Researcher: The surface this binder covers is a sheet of strands and its bordering loops on S-adenosylmethionine decarboxylase proenzyme from Thermoplasmatales.

The target sequence is: MEVGVGIHIIADFYGVDSELIATTERMYPIIEGAVEYGRLTKISSDYYQFRPKGASGIVLLAESHLSFHTWPEYGLVTLDIYTCGDPKTADDAFAYLVDKLRPTSISTRKIVRGDMIEEAGENQIEEAALH

The starting design, a helical minibinder of 72 residues, is: GEEEEEREEAEREARPLMASTDARLTEKMLRGEISARQAAQRILEIIRYLKRNPDLDIEEFARFPASILSRN

Computed backbone of the complex, before any changes:
């Protein structure tokens, strides 16, 4: 059921151009563009350039975030998009990323926030609470 | 040289550690153990720590994400 609904998109993009994802210089406009295209409300962001290649980053959003990590040697990008509010914002940001990163295949999972809460409420066997 | 090899090794280990730390923070968030804001703030904290400390000891560089994960 919906309870304070949020949308979580977890995706792995395969077959992405290795040069494109090797540096924060190249990833920055793509990630920031996705946030802008999706009309997501950015609070702040930061990115880390690994040596010799690879990037990680996060954009802090008003109620959530977008994070990513790259493995240029595998042509792989891992992505998490969380939003609370209009689910179209996450979908649009995701579509933008697909268009710009042009993966050859994608493994994706969309989670409506609240499913785990319902299950946790019934299955909560918190060892910390009982120990 | 040796120093260059050790630093590249540390950064190679830090990259998957960063990704796995994000995944584990996400798991905690989905279980309700931390908020989405808390998960995001911790990921941002790791990134900013690494950027502020460009001369980190190789071992220290590899261990910082783990310290953030153990905080809870």

Modeller: The binder lays its first two helices across that sheet. Every structure and outcome here is computed, not measured.

Researcher: What does the first round, M18F in helix 1, do?

Modeller: It scores above the start and is kept. Binder Met18 rests against target Phe50, whereas Phe18 lies against target Ser56 and His69. A rigid ring may fit this patch better than a flexible chain.

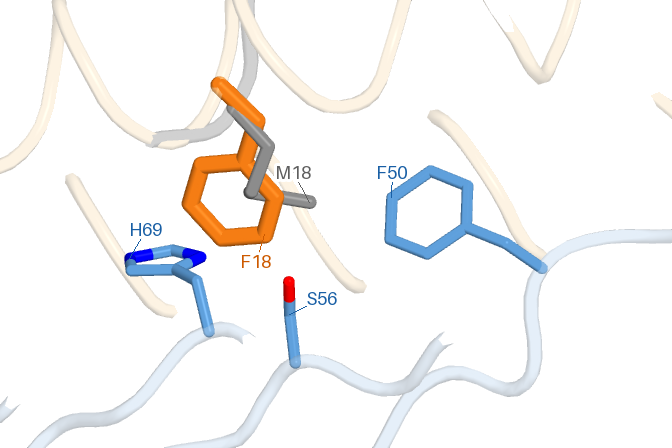
M18F is shown with the old side chain gray, the new one orange, and target Phe50, Ser56 and His69 blue. Throughout, dashed lines are the polar contacts of just the one model drawn; the description keeps to bonds found in a majority of the models.

Researcher: And E11Q, in the same helix?

Modeller: It ties with the best design so far and is set aside. Glutamine keeps glutamate's hydrogen bonds to target Tyr48 and the Arg51 backbone, so the charge seems dispensable.

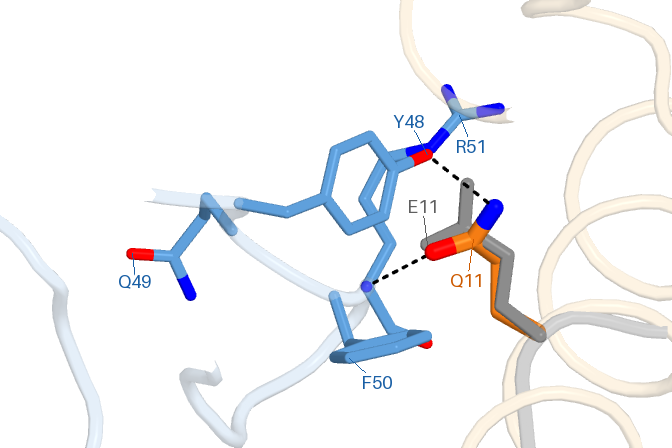
E11Q appears with target Tyr48, Phe50 and Arg51.

Researcher: What about R15Y, a turn along?

Modeller: This substitution is expected to hurt and is dropped. Tyrosine hydrogen-bonds to the backbone of target Ala55 and Thr70, but that apparently cannot replace arginine's salt bridge to target Glu73.

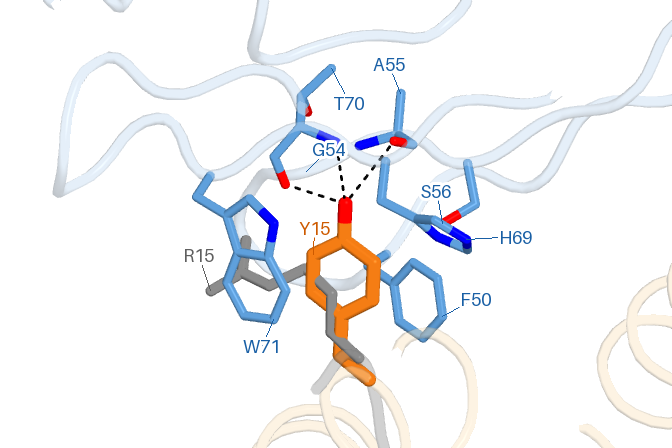
R15Y appears with target Phe50, Ala55 and Thr70.

Researcher: How do P16D, T26N and L30R fare together on helix 1?

Modeller: They score above the best design so far, and all carry forward. Binder Asp16 hydrogen-bonds to target Trp71, which proline only grazes. Binder Asn26 bonds to target His65, where threonine bonds to target Asp80. Binder Arg30 keeps leucine's packing against target His8 and Ile111 and adds a hydrogen bond to that histidine. The polar pairings plausibly help, though none is isolated.

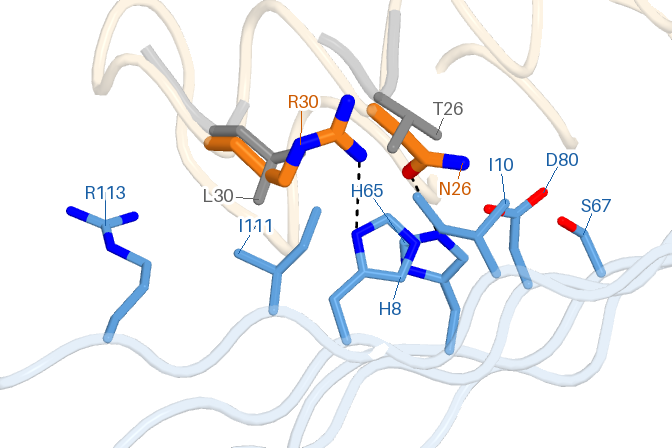
L30R and T26N appear with target His8, His65, Asp80 and Ile111.

Researcher: What does E13Q do?

Modeller: It makes no real difference and is not kept. Neither side chain at this helix 1 position holds a lasting contact with the target.

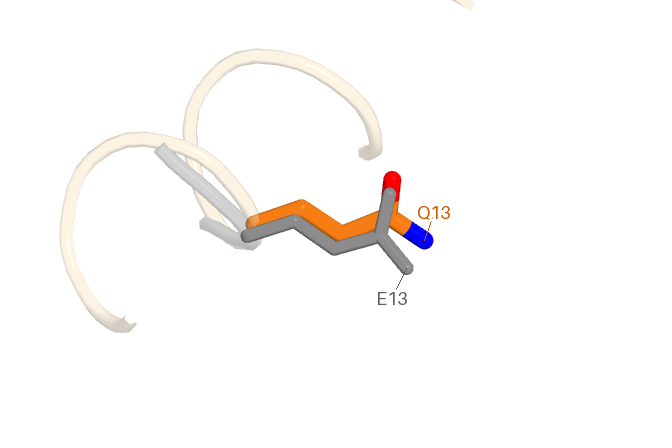
E13Q appears with no target residue near enough to draw.

Researcher: And A40G, in helix 2?

Modeller: The design scores about the same, so alanine stays. Its methyl group rests on target His65, which glycine only brushes. A new backbone hydrogen bond from binder Ala36 to that histidine may compensate.

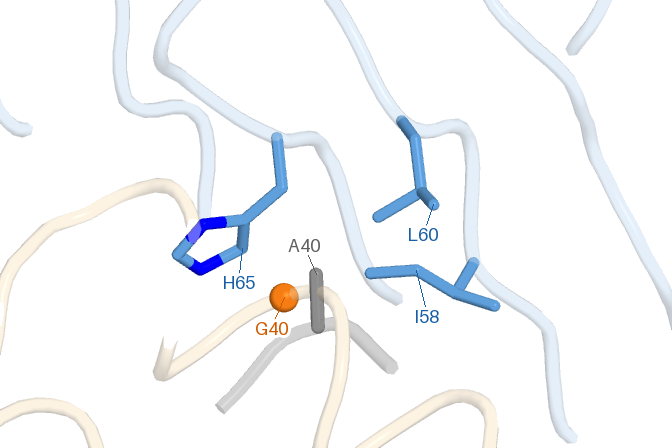
A40G appears with target Ile58, Leu60 and His65.

Researcher: What about D22L with R30L, in helix 1?

Modeller: The pair scores far below the best design so far. Leucine cannot make the hydrogen bonds from binder Asp22 to target Ser67 and His69, and binder Leu30 loses arginine's hold on target His8 and Ile111. Either loss, or both, could be responsible.

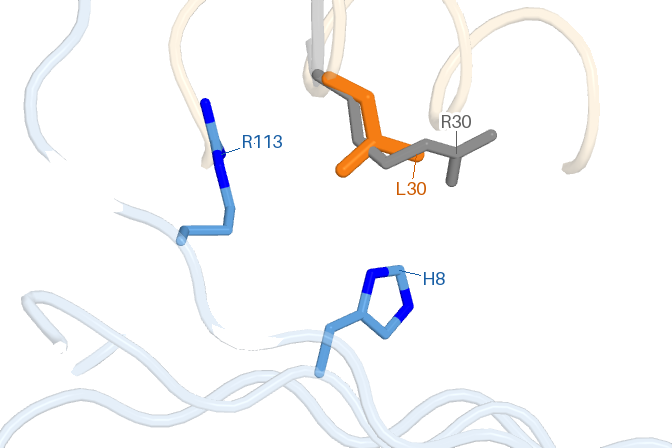
R30L appears with target His8 and Arg113, the old binder laid onto the new pose.

Researcher: And R15P, N26R and L44A, across the first two helices?

Modeller: They are expected to hurt badly. The variant has no reliable placement, so its contacts are unknown. The original residues meet target Glu73, His65 and Ile58, respectively. Proline can also disrupt a helix, but the cause is unresolved.

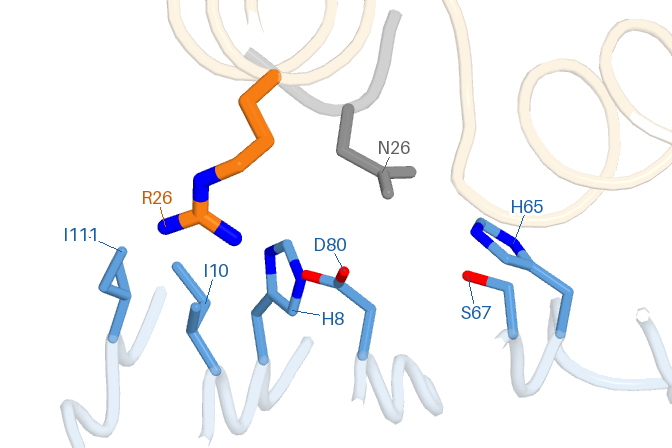
N26R appears with target His8, His65 and Asp80, the variant laid onto the earlier design's pose.

Researcher: What comes of E8R, I47H and D55E?

Modeller: That design scores far below the best design so far. In helix 1, binder Arg8 loosens glutamate's contact with target Pro52. In helix 2, binder His47 keeps isoleucine's contacts with target Asp46 and Gly57 and adds target Ser56 and Ile58. Binder loop position 55 stays unengaged. A polar ring may sit poorly on the sheet, but the contacts hardly explain so large a drop.

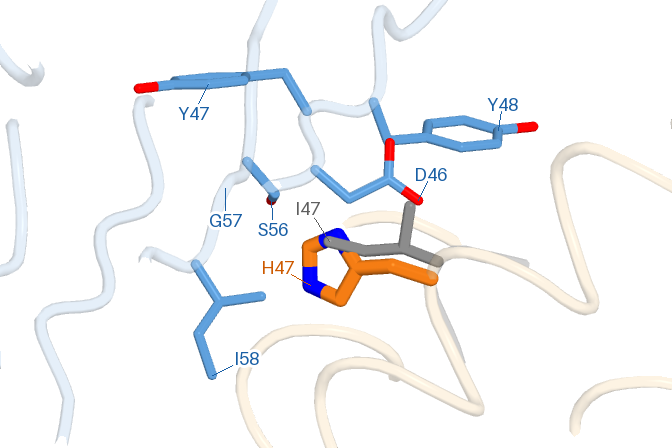
I47H appears with target Asp46, Ser56, Gly57 and Ile58.

Researcher: How about N26I with R30L?

Modeller: It is a tie, and neither is adopted. Hydrogen bonds to target His65 and His8 disappear, while binder Ile26 nestles against target His8 and Asp80, and binder Leu30 against target Ile111. Packing can apparently stand in for those bonds.

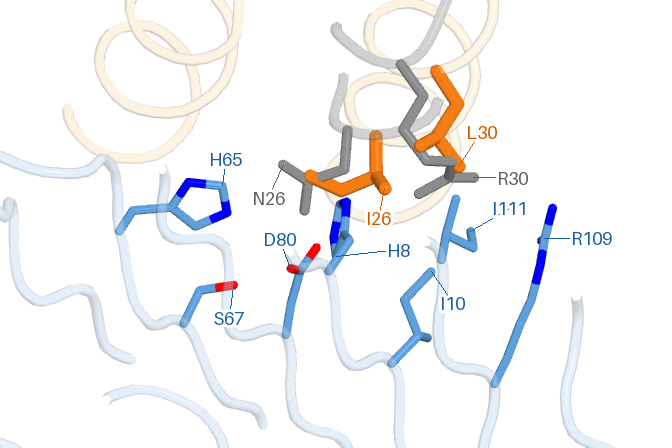
R30L and N26I appear with target His8, His65, Asp80 and Ile111.

Researcher: And R15W?

Modeller: Tryptophan is expected to hurt greatly. It spreads over target Phe50, Gly54, Thr70, Trp71 and Pro72 but, like tyrosine, forfeits the salt bridge to target Glu73. Charge seems to suit this site better than aromatic bulk.

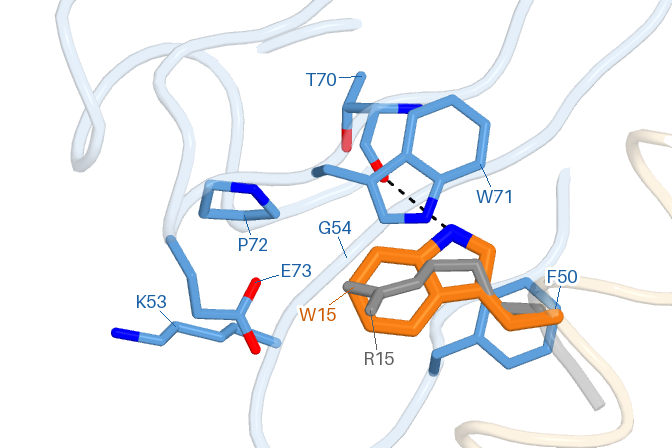
R15W appears with target Phe50, Trp71 and Glu73.

Researcher: What happens with E11Q and M29A, both in helix 1?

Modeller: Together they are expected to help, and both are kept. Binder Gln11 gives up a salt bridge to target Arg51 but still bonds to its backbone. Binder Ala29 loses methionine's contacts with target His65 and Arg113 while staying on target Tyr82, which binder Asn26 and Arg30 now reach too. E11Q alone is neutral in an earlier design, so the smaller residue at 29 may be what lets the helix settle.

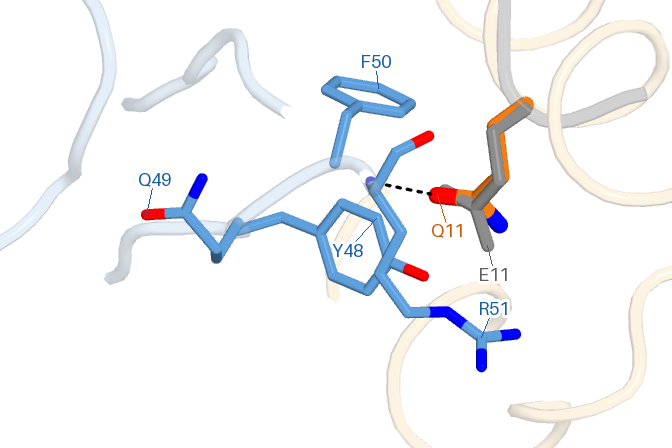
E11Q appears with target Phe50 and Arg51.

Researcher: And A40G with E60A?

Modeller: They score level with the best design so far and are left out. Glycine again loosens the contact with target His65 as binder Ala36 bonds to it. Binder position 60, in helix 3, has no stable partner either way.

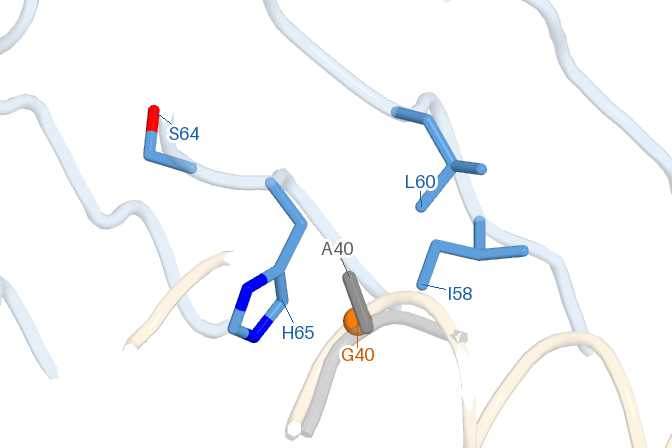
A40G appears with target Leu60, Ser64 and His65.

Researcher: What about Q11S, A40L and K51H?

Modeller: This round scores below the best design so far. Binder Ser11 no longer reaches target Phe50, and binder Leu40 extends onto target Ile58 and Leu60. In helix 2, binder His51 replaces lysine's salt bridge to target Asp46 with a hydrogen bond. Binder Asn26 and Arg30 also leave target Tyr82, so several causes are possible.

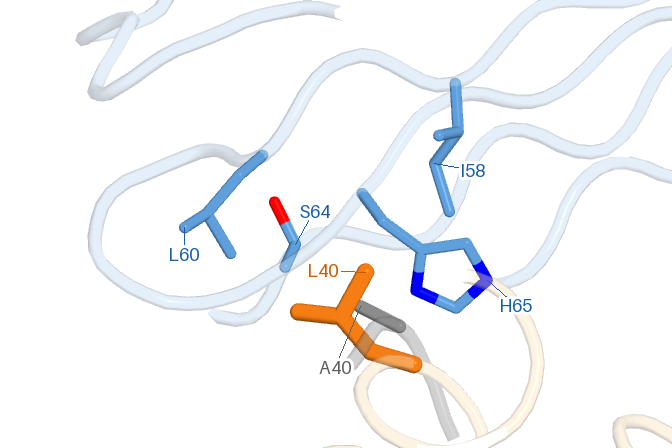
A40L appears with target Ile58, Leu60 and His65.

Researcher: How does A40G do with A66R?

Modeller: No appreciable change is expected, and neither is kept. Binder position 66, in helix 3, makes no persistent contact before or after, and glycine repeats its trade at target His65.

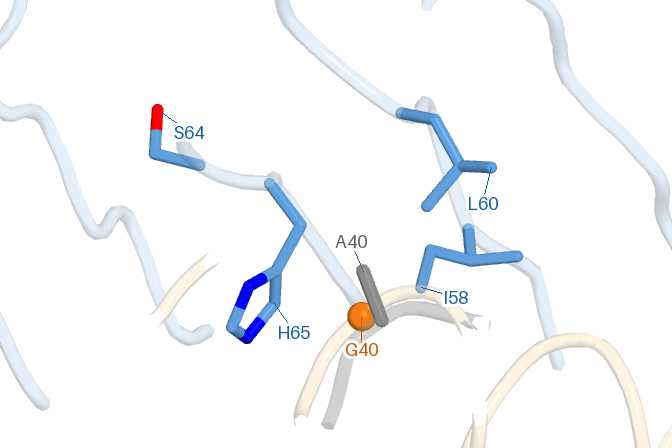
A40G appears with target Ile58, Ser64 and His65.

Researcher: And A40G alone on this design?

Modeller: It scores about the same, so alanine remains. Packing on target His65 fades while binder Ala36 engages target Ser64 and His65, apparently an even exchange.

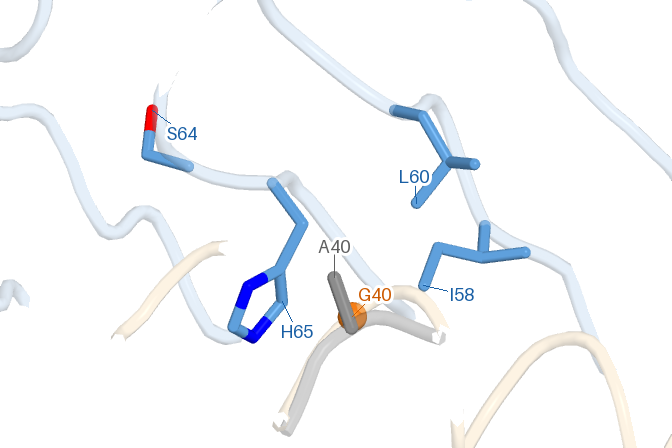
A40G appears with target Ile58, Leu60, Ser64 and His65.

Researcher: What do A14L, D22F and L50R do?

Modeller: They neither help nor hurt in the prediction and are not adopted. Binder Phe22 stays against target His69 without aspartate's hydrogen bonds. In helix 2, binder Arg50 keeps target Tyr48 but loses target Phe50. In helix 1, binder Leu14 covers both rings, where alanine only skims one. Gains may offset losses, so binder Asp22 is not indispensable.

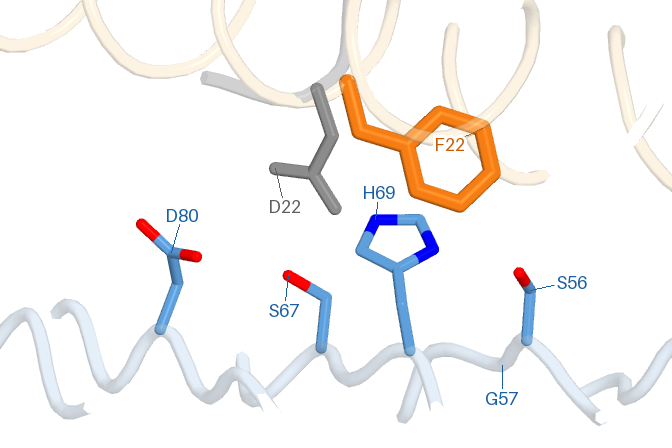
D22F appears with target Ser67, His69 and Asp80.

Researcher: And A39N with K51Y, in helix 2?

Modeller: These are expected to hurt. Binder Asn39 sits more fully against target His65 than alanine does, while binder Asn26 loses its bond there. Binder Tyr51 retains contacts with target Tyr47 and Tyr48 but, like histidine, lacks the salt bridge to target Asp46, a plausible shared cost.

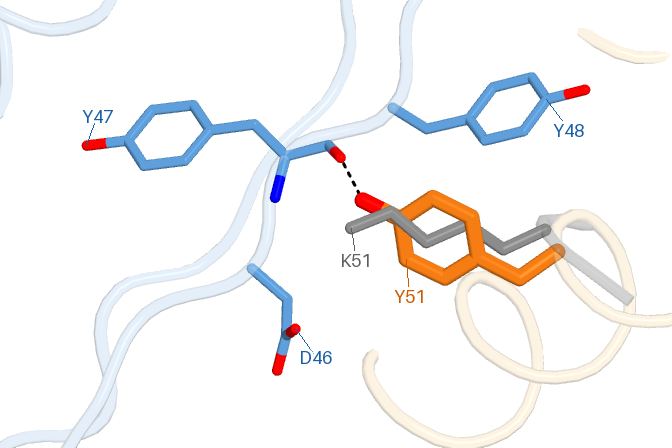
K51Y appears with target Asp46, Tyr47 and Tyr48.

Researcher: What about A14S, D16E and R30I?

Modeller: The trio scores below the best design so far. Binder Ser14, like alanine, only skims target Phe50. The longer binder Glu16 loses the hydrogen bond to target Trp71. Binder Ile30 still lies on target His8 and Ile111, but without hydrogen bonds to target His8 and Tyr82. These effects cannot be separated.

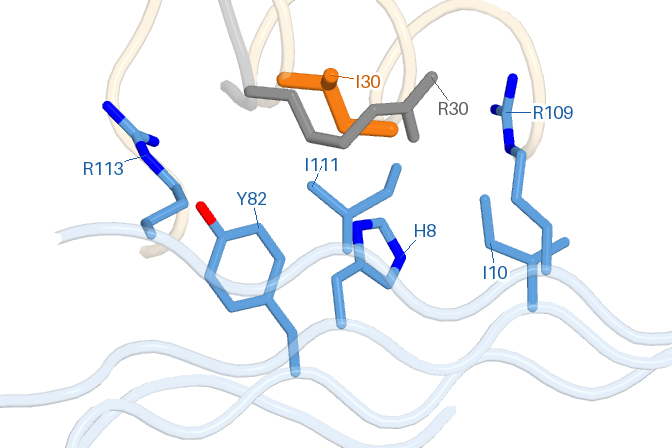
R30I appears with target His8, Tyr82 and Ile111.

Researcher: Which design is best overall?

Modeller: The one carrying E11Q, P16D, M18F, T26N, M29A and L30R. It scores far above the start, and its interface is predicted with confidence.

Its sequence is: GEEEEEREEAQREARDLFASTDARLNEKARRGEISARQAAQRILEIIRYLKRNPDLDIEEFARFPASILSRN

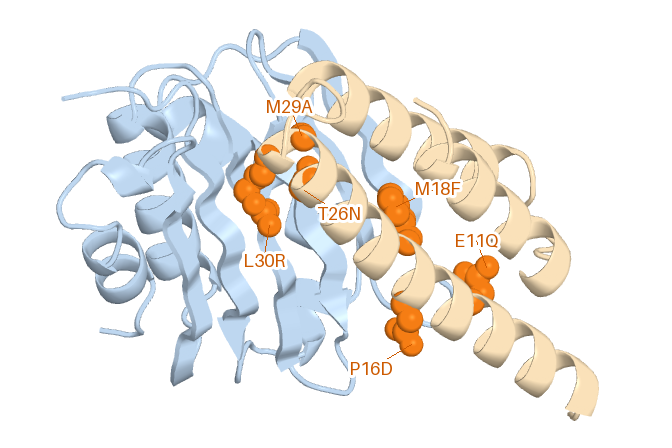
The whole final complex shows the target in pale blue, the binder in pale orange, and side chains that differ from the start as orange spheres.

Researcher: What does this target want from a binder?

Modeller: On helix 1, the predictions most clearly favor phenylalanine at 18, against target Ser56 and His69, and arginine at 15, paired with target Glu73. Grouped substitutions also support binder Asp16 beside target Trp71, and binder Asn26, a small Ala29 and Arg30 around target Tyr82. Binder Asp22 hydrogen-bonds to the sheet, although some hydrophobic combinations at 22, 26 and 30 are tolerated. Binder position 11 accepts glutamate or glutamine.

On helix 2, they favor alanine or glycine at 40 and, less certainly, hydrophobic Leu44 and Ile47 over the sheet, with binder Lys51 facing target Asp46. They argue against aromatics at binder position 15 and, more tentatively, against proline there or losing the charge at 51. Extra contact alone is not expected to strengthen binding.